Substitutions in a minibinder against an inhibitor of growth protein

The target is the inhibitor of growth protein N-terminal histone-binding domain-containing protein.

Target sequence: MTSPLYLEQYLDSLEHLPTELQRNFTLMRELDSRAQVLMKTIDAQADEYLRNQKNFTPEQTKEQLEKIQNLFNKAKEYGDDKVQLAIQTYELVDKHIRRLDSDLARFESEIQDKAASSRNQEETQVGKS

Starting binder sequence: MRELILRRVRRLRELIQYFMEILEDSDDDSPRVRAIYERLEYIEDRLYDFMRRYEDADDEDDEEYYMFIIETLRDIASRMEDFYED

The predicted pose of the binder on its target:
């Protein structure tokens, strides 16, 4: 009777979960793709540098190493972002499980209490006849 | 990681299904209870569709791919350090 408000409030939150999961898995795949592109670029630039290193001036050497290092940092950021997103996604689902477990236990207890009260009232009614 | 997430989603779907069974077994046919059931059914169906979409995803691809990135970075850094020593 008084039970549904906490359930309805929770359902407002739970209704967003499927969309969030889809978004997060799509983003993980995008981060993978971006990191892969950068890693291929880094590999190609490192090979170019190593093949031609004796032909580079000290200034050109510095510029090439800085470019490669910047690409490293970006690829690492994408990888770190993906790992963090996966952890956050797991925790998000786990939070919903814990909340639903709690609300279900509460709801089941309310149903059992109502059933017990109805049985007691029914026994009293039968006794009067 | 993705496999772990999918297993947690399966557990959540099981809890939603259990909740729907409790509502079906109750004597309460009020519009409010019916609306709650329909919302749960919709959510459960969308979670099922999500799992079906990613069910065949290779879970080791995510972990293997991250390790590939780290190993590639380590290898390139080693090559660059050899140059500095020259």

All structures here are computed models, and the binding outcomes are predictions drawn from them, not measurements.

1. The R8A/I76L variant is predicted to be a far weaker binder than the reference, meaning the best design so far, here the starting sequence. In binder helix 1, R8 lies against target Y90, V93 and I97 and forms a salt bridge with D94. Alanine is too short to reach I97 and has no charge to offer D94. In helix 3, L76 trades target I42 for A46. The lost salt bridge is a plausible cause, but either substitution could contribute.

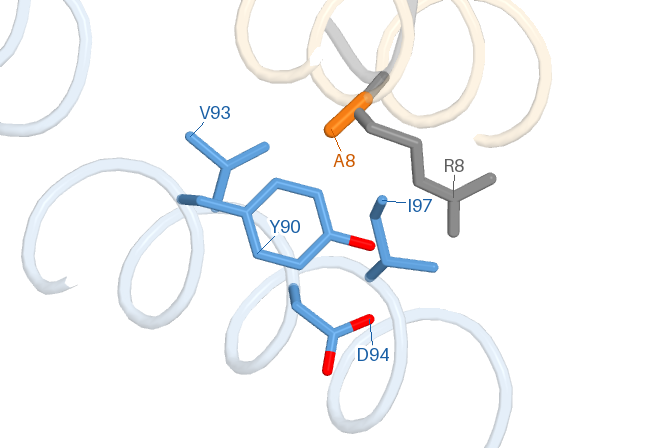
R8A beside target Y90, V93, D94 and I97, with the old side chain gray, the new one orange and target residues blue. Here and below, any dashes link polar atoms that lie close in one sampled model; some don't hold up in repeat predictions, and the text doesn't count them.

2. R8A/I43A/Y66R is predicted to be highly unfavorable for binding. The bridge to target D94 disappears again, and A43 in helix 2 keeps target L14 but loses E15. In helix 3, Y66 sits against target G79 and V83 and hydrogen-bonds to D80, whereas arginine only grazes V83. Every binder helix loses something, so R8A cannot take all the blame.

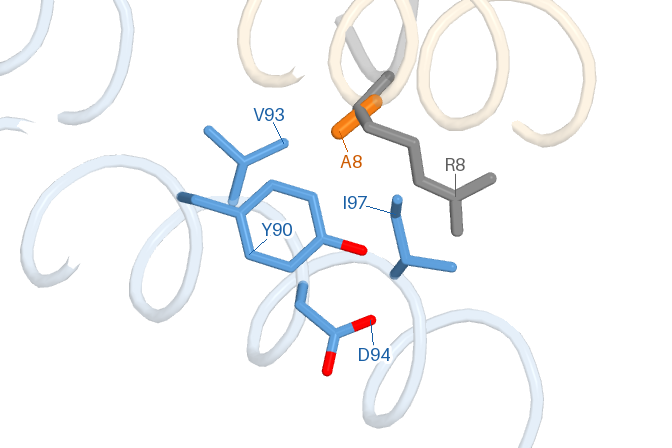
R8A with target Y90, V93, D94 and I97.

3. Modeled binding after L6V/F19V/R32Y is much worse than that of the reference. F19 in helix 1 fills a hydrophobic patch of target L7, L100, L104 and F107, which the smaller valine hardly reaches. In helix 2, Y32 contacts target P4 but gives up arginine's salt bridge to E8. V6 still meets target F25, making the other substitutions the likelier culprits.

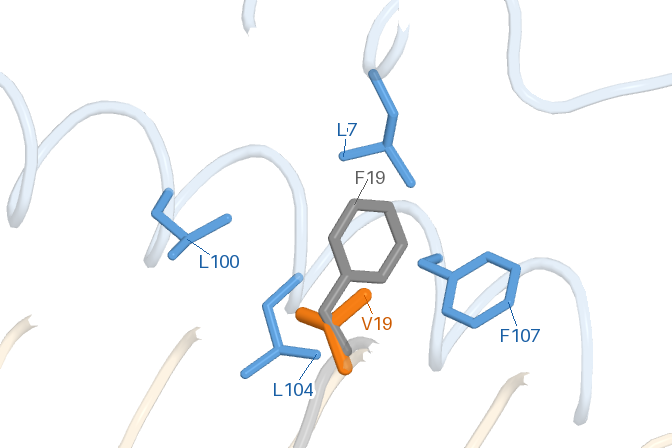
F19V with target L7, L100, L104 and F107.

4. Against the reference, the computed outcome for I22Y/L73F/R79K is a loss. The pose shifts: binder position 22 in helix 1 leaves target F107 and E108 to hydrogen-bond with D32 and the M28 backbone. In helix 3, position 73 moves from target M39 and F72 to L100, and K79 retains none of arginine's salt bridges to target D43 and D47. The bulkier rings may not fit the original arrangement.

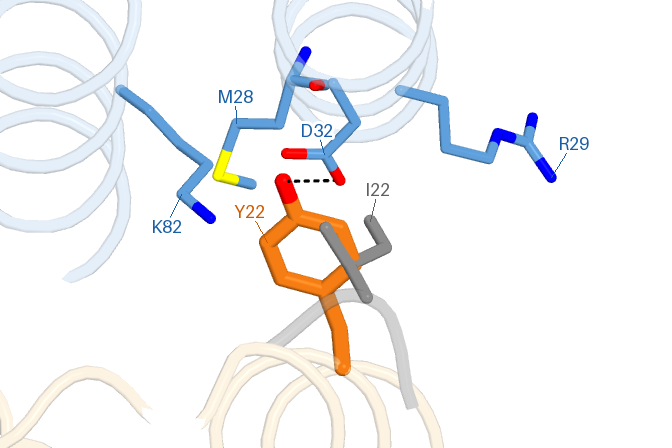
I22Y near target M28, R29, D32 and K82, with the reference overlaid on the variant's pose.

5. The R2L/I43M/Y65F variant is expected to bind about as well as the reference. L2 in helix 1 keeps target F25 and M28, suggesting that this contact needs no charge. M43 holds target L14 and E15 and adds P18, while F65 in helix 3 keeps target D32 and exchanges Q36 for A35. Some packing on target E8 and Q22 is lost elsewhere, and the substitutions are not kept.

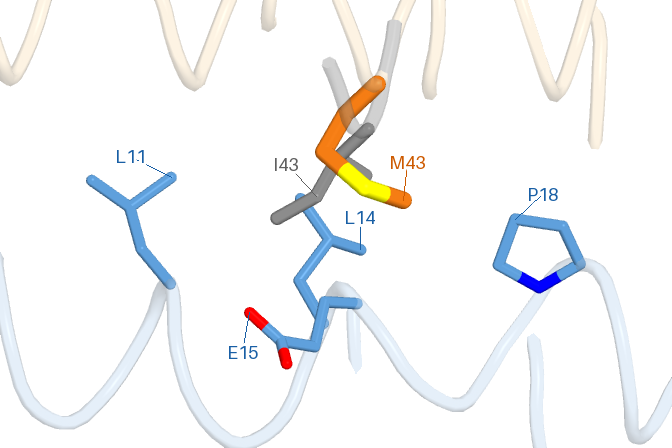
I43M with target L11, L14, E15 and P18.

6. M1R/I36M/F50V is strongly unfavorable for predicted binding. The variant cannot be placed reliably on the target, so only the old contacts offer clues. The binder's N-terminal M1 touches target A86 and I87. In helix 2, I36 meets target P4 and E8, and F50 covers target L21, Q22 and F25. Removing that broad ring could be costly, though its effect is not isolated.

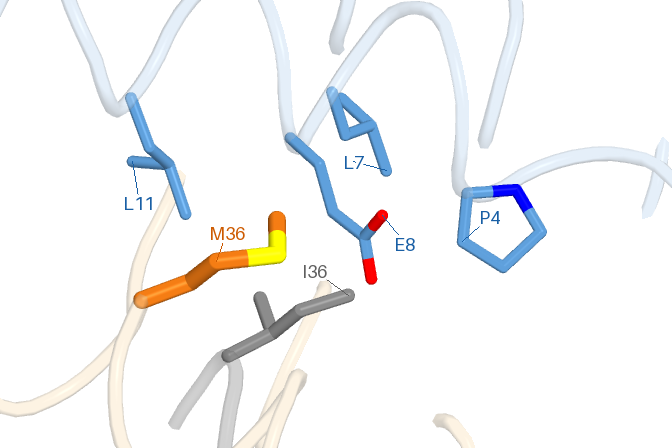
I36M overlaid on the reference pose, with target P4, L7, E8 and L11.

7. After R8P/L73V, predicted binding is far below that of the reference, and no dependable pose emerges. Proline cannot reproduce the salt bridge to target D94 and, lacking a backbone NH, probably disturbs helix 1. Valine also shortens the side chain that rests on target M39 and F72 in the reference.

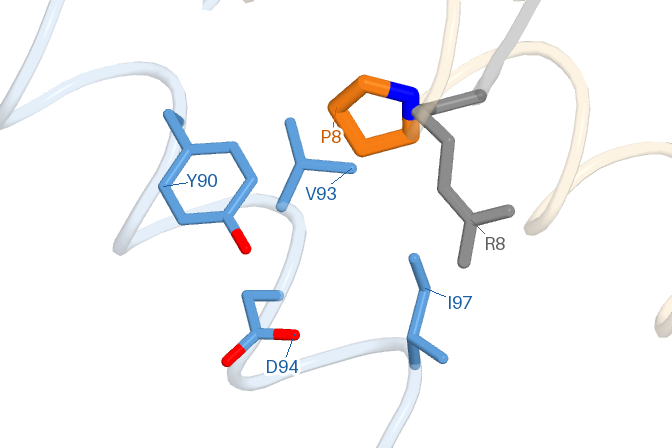
R8P with target Y90, V93, D94 and I97.

8. The predicted result for L12E/R53I is a large loss relative to the reference. The model gives no trustworthy placement from which to read new contacts. L12 in helix 1 normally sits against target H96 and I97, where burying a carboxylate would likely be expensive. In helix 2, isoleucine cannot supply the hydrogen bond that R53 makes to target Q22.

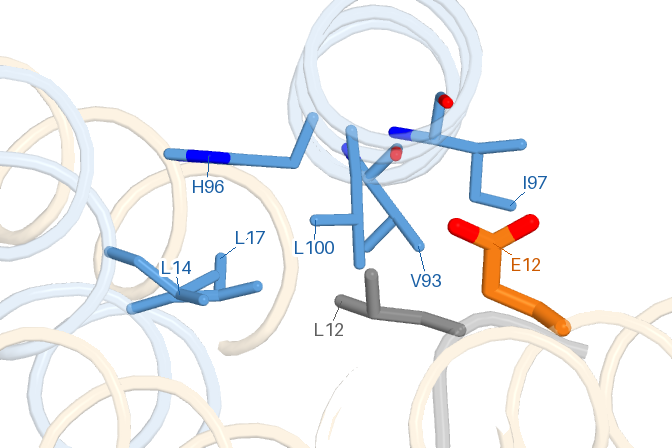
L12E overlaid on the reference pose, with target L14, L17, V93, H96, I97 and L100.

9. The L15R/F19L variant is predicted to be a stronger binder than the reference. L15 in helix 1 touches target I97, L100 and the acidic D101. Arginine keeps the L100 contact and forms a salt bridge with D101, a charge match that may explain the gain. L19 covers less than phenylalanine but still packs against target L104 and F107, which valine did not manage. Their separate effects are unknown, and both carry forward into the new reference.

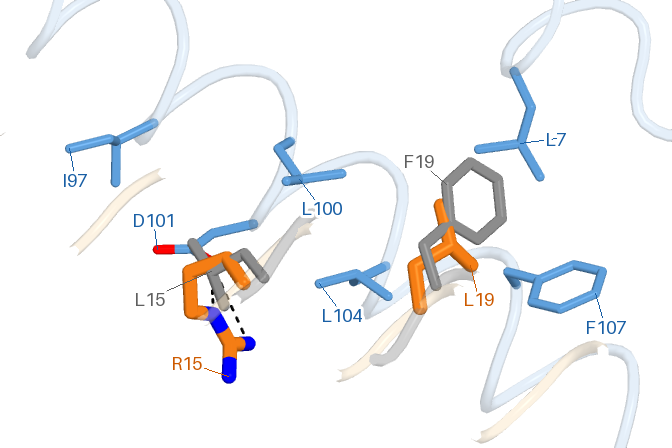
L15R and F19L with target L7, I97, L100, D101, L104 and F107.

10. I36M/D62A/Y66R is roughly neutral for modeled binding. M36 adds target L7 to its contacts with E8 and L11. In helix 3, A62 removes a negative charge near target D32 but loses contact with K82, and position 66 moves from target G79 to V83. Small gains and losses may cancel, and the reference stays.

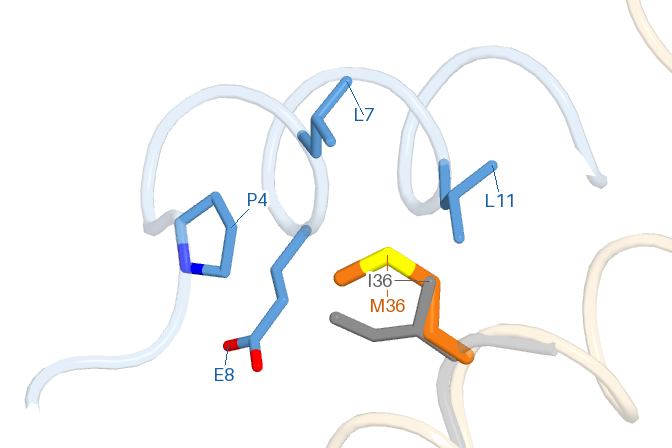
I36M with target P4, L7, E8 and L11.

11. Expected binding after L6V/Y18F is on par with that of the reference. V6 maintains contact with target F25. In helix 1, F18 lies against target L104 and E108 as tyrosine does, but without the hydrogen bond to E108. The ring therefore seems to matter more than the hydroxyl. Neither substitution is adopted.

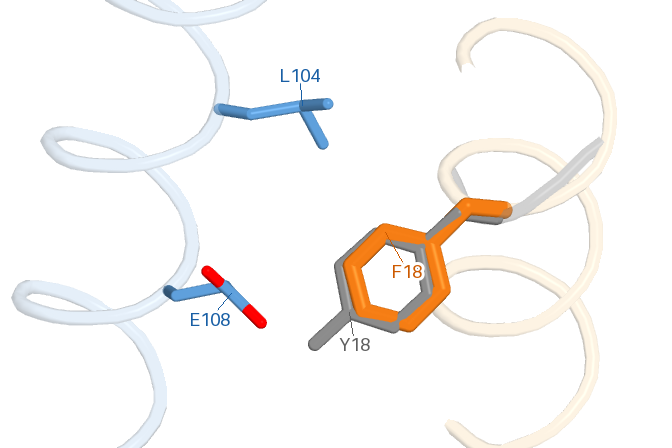
Y18F with target L104 and E108.

12. For R39Y/Y65F/I69W, the computed outcome is a heavy loss against the reference. The binder adopts a different pose. R39 in helix 2 touches target L11 and forms salt bridges with D12 and E15, whereas Y39 ends up at target F107. In helix 3, F65 loses the hydrogen bond to target Q36, and position 69 moves from target M39 to V93, I97 and L100. Lost charge pairing and added bulk could both disfavor the original pose.

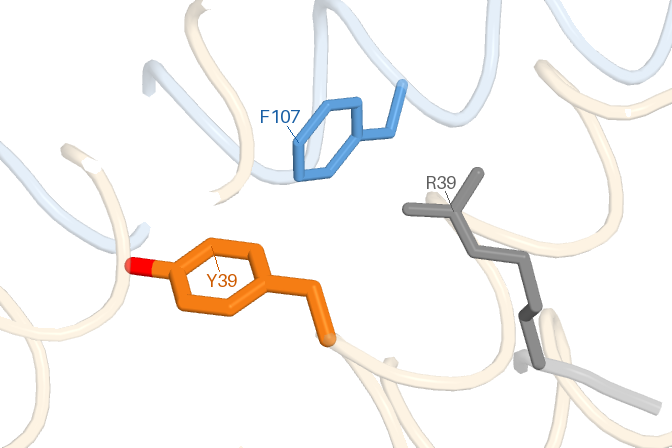
R39Y near target F107, with the reference overlaid on the variant's pose.

13. The R11K/L12S/L73I variant is modeled as a much weaker binder than the reference, and its placement is uncertain. In the reference, R11 in helix 1 leans on target I97, L12 on target V93, H96 and I97, and L73 on target M39, I42 and F72. Serine, like glutamate earlier, probably suits the largely nonpolar surroundings of position 12 poorly, although the other substitutions may also hurt.

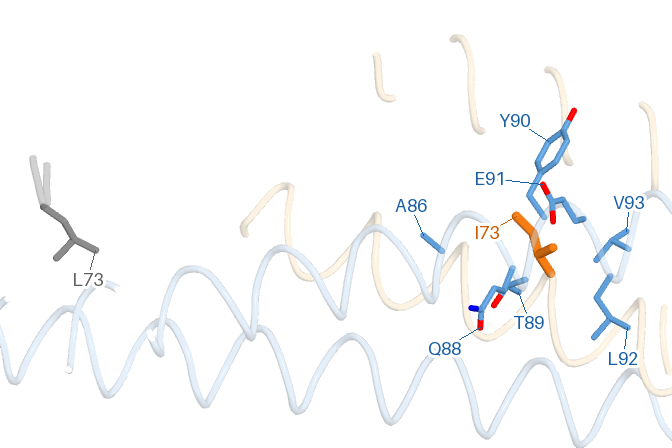
L73I overlaid on the reference pose, with target residues including A86, T89, Y90 and V93.

14. I43V/D62M is predicted to be neutral for binding and is not retained. Valine preserves the contacts with target L14 and E15, so position 43 appears to tolerate modest trimming. M62 only brushes target D32 and Q36. Once again, removing the apparent repulsion from target D32 also gives up K82, with no net benefit.

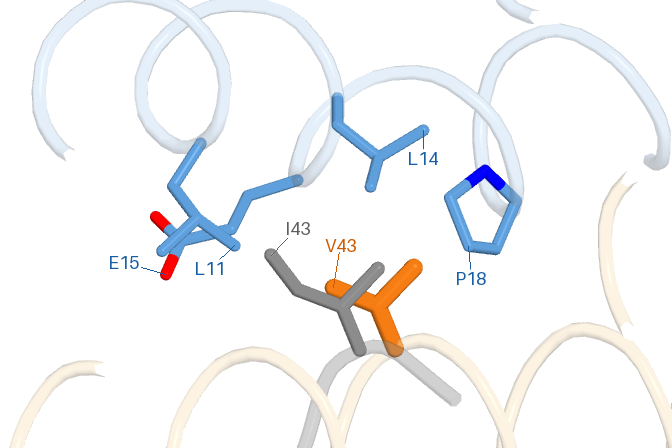
I43V with target L11, L14, E15 and P18.

15. Computed binding after I5S/V9I/R53Q is worse than that of the reference. I5 in helix 1 spans target F25, A86, T89 and Y90, while serine reaches only F25. A turn along the helix, I9 keeps target L21 and V93, and in helix 2, Q53 still hydrogen-bonds to target Q22. That leaves lost packing at position 5 as the likeliest explanation.

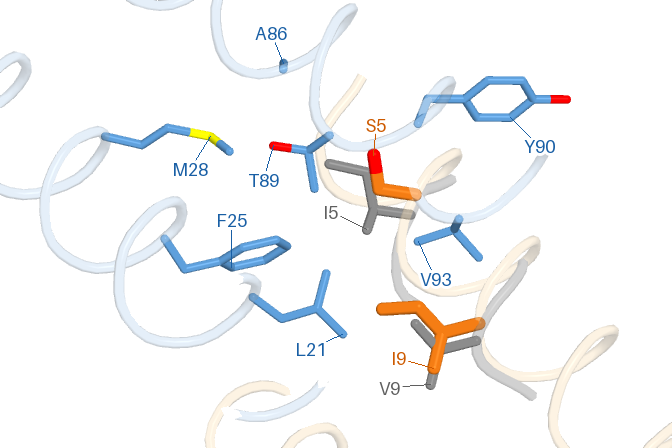
I5S and V9I with target L21, F25, M28, A86, T89, Y90 and V93.

16. Compared with the reference, the predicted outcome for R2H/L6F/R53N is a wash. H2 retains target F25 and M28, and F6 retains target F25. N53 loses the hydrogen bond to target Q22 and just skims R29. New hydrogen bonds may compensate, from binder R46 to target T19 and the E15 backbone, and from binder Y54 to target T26. The reference is unchanged.

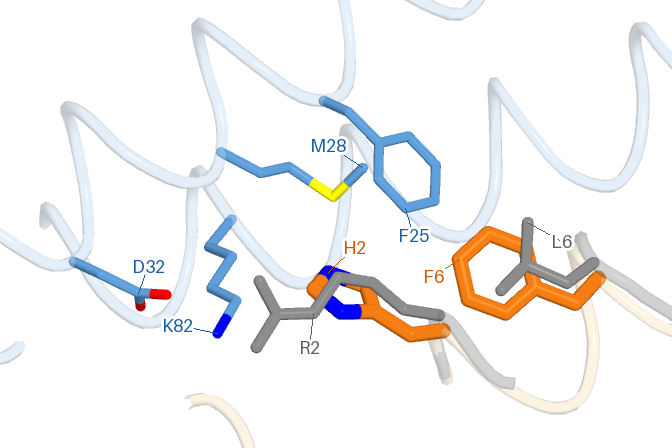
R2H and L6F with target F25, M28, D32 and K82.

17. The F50W/R53E/E60I variant is expected to bind more strongly than the reference. W50 preserves the packing on target L21, Q22 and F25 and adds a hydrogen bond to the L21 backbone, which phenylalanine's ring cannot donate. In a binder loop, E60 has no stable partner, whereas I60 rests on target D32, A35 and Q36 and hydrogen-bonds through its backbone to D32 and K82. Meanwhile, E53 loses the hydrogen bond to target Q22, and binder R2, I5 and L6 let go of target F25. The new contacts plausibly outweigh these losses, and the substitutions are kept together.

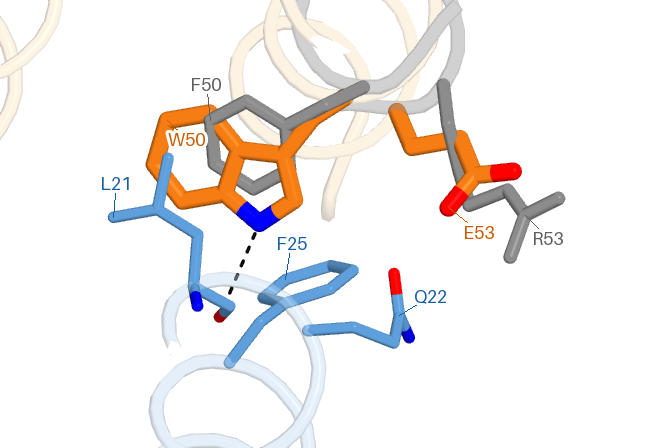
F50W and R53E with target L21, Q22 and F25.

The best design overall carries L15R/F19L/F50W/R53E/E60I. It is predicted to bind better than the starting design, with a confidently modeled interface.

Final sequence: MRELILRRVRRLRERIQYLMEILEDSDDDSPRVRAIYERLEYIEDRLYDWMREYEDADDIDDEEYYMFIIETLRDIASRMEDFYED

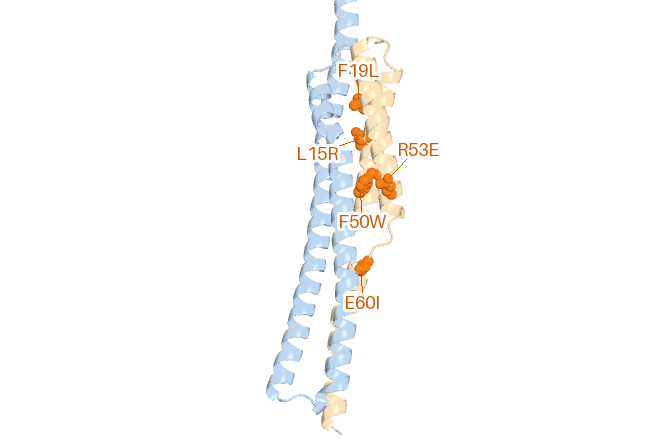
The final complex, with the target pale blue, the binder pale orange and side chains that differ from the start as orange spheres.

The predictions favor a binder that covers this target's hydrophobic helical surfaces and meets the neighboring acidic residues with arginine. Since substitutions always come in groups, preferences at single positions are inferences. In binder helix 1, that means substantial nonpolar side chains at 5, 12 and 19, facing the target stretch from A86 to F107, with R8 and R15 paired to target D94 and D101. In helix 2, it means R32 and R39 opposite target E8, D12 and E15, and a large aromatic at 50, possibly best as tryptophan. Further along, the favored design has I60 against target A35 and Q36, L73 against target F72, and R79 paired with target D47.

Binder positions 2, 6, 53 and 62 appear permissive, as do conservative changes at 18 and 43. The predictions argue against small or polar residues at the main hydrophobic positions, proline within helix 1, and removal of the salt-bridging arginines. Bulky aromatics at 22, 69 or 73 also deserve caution, since they accompany altered poses and weaker predicted binding.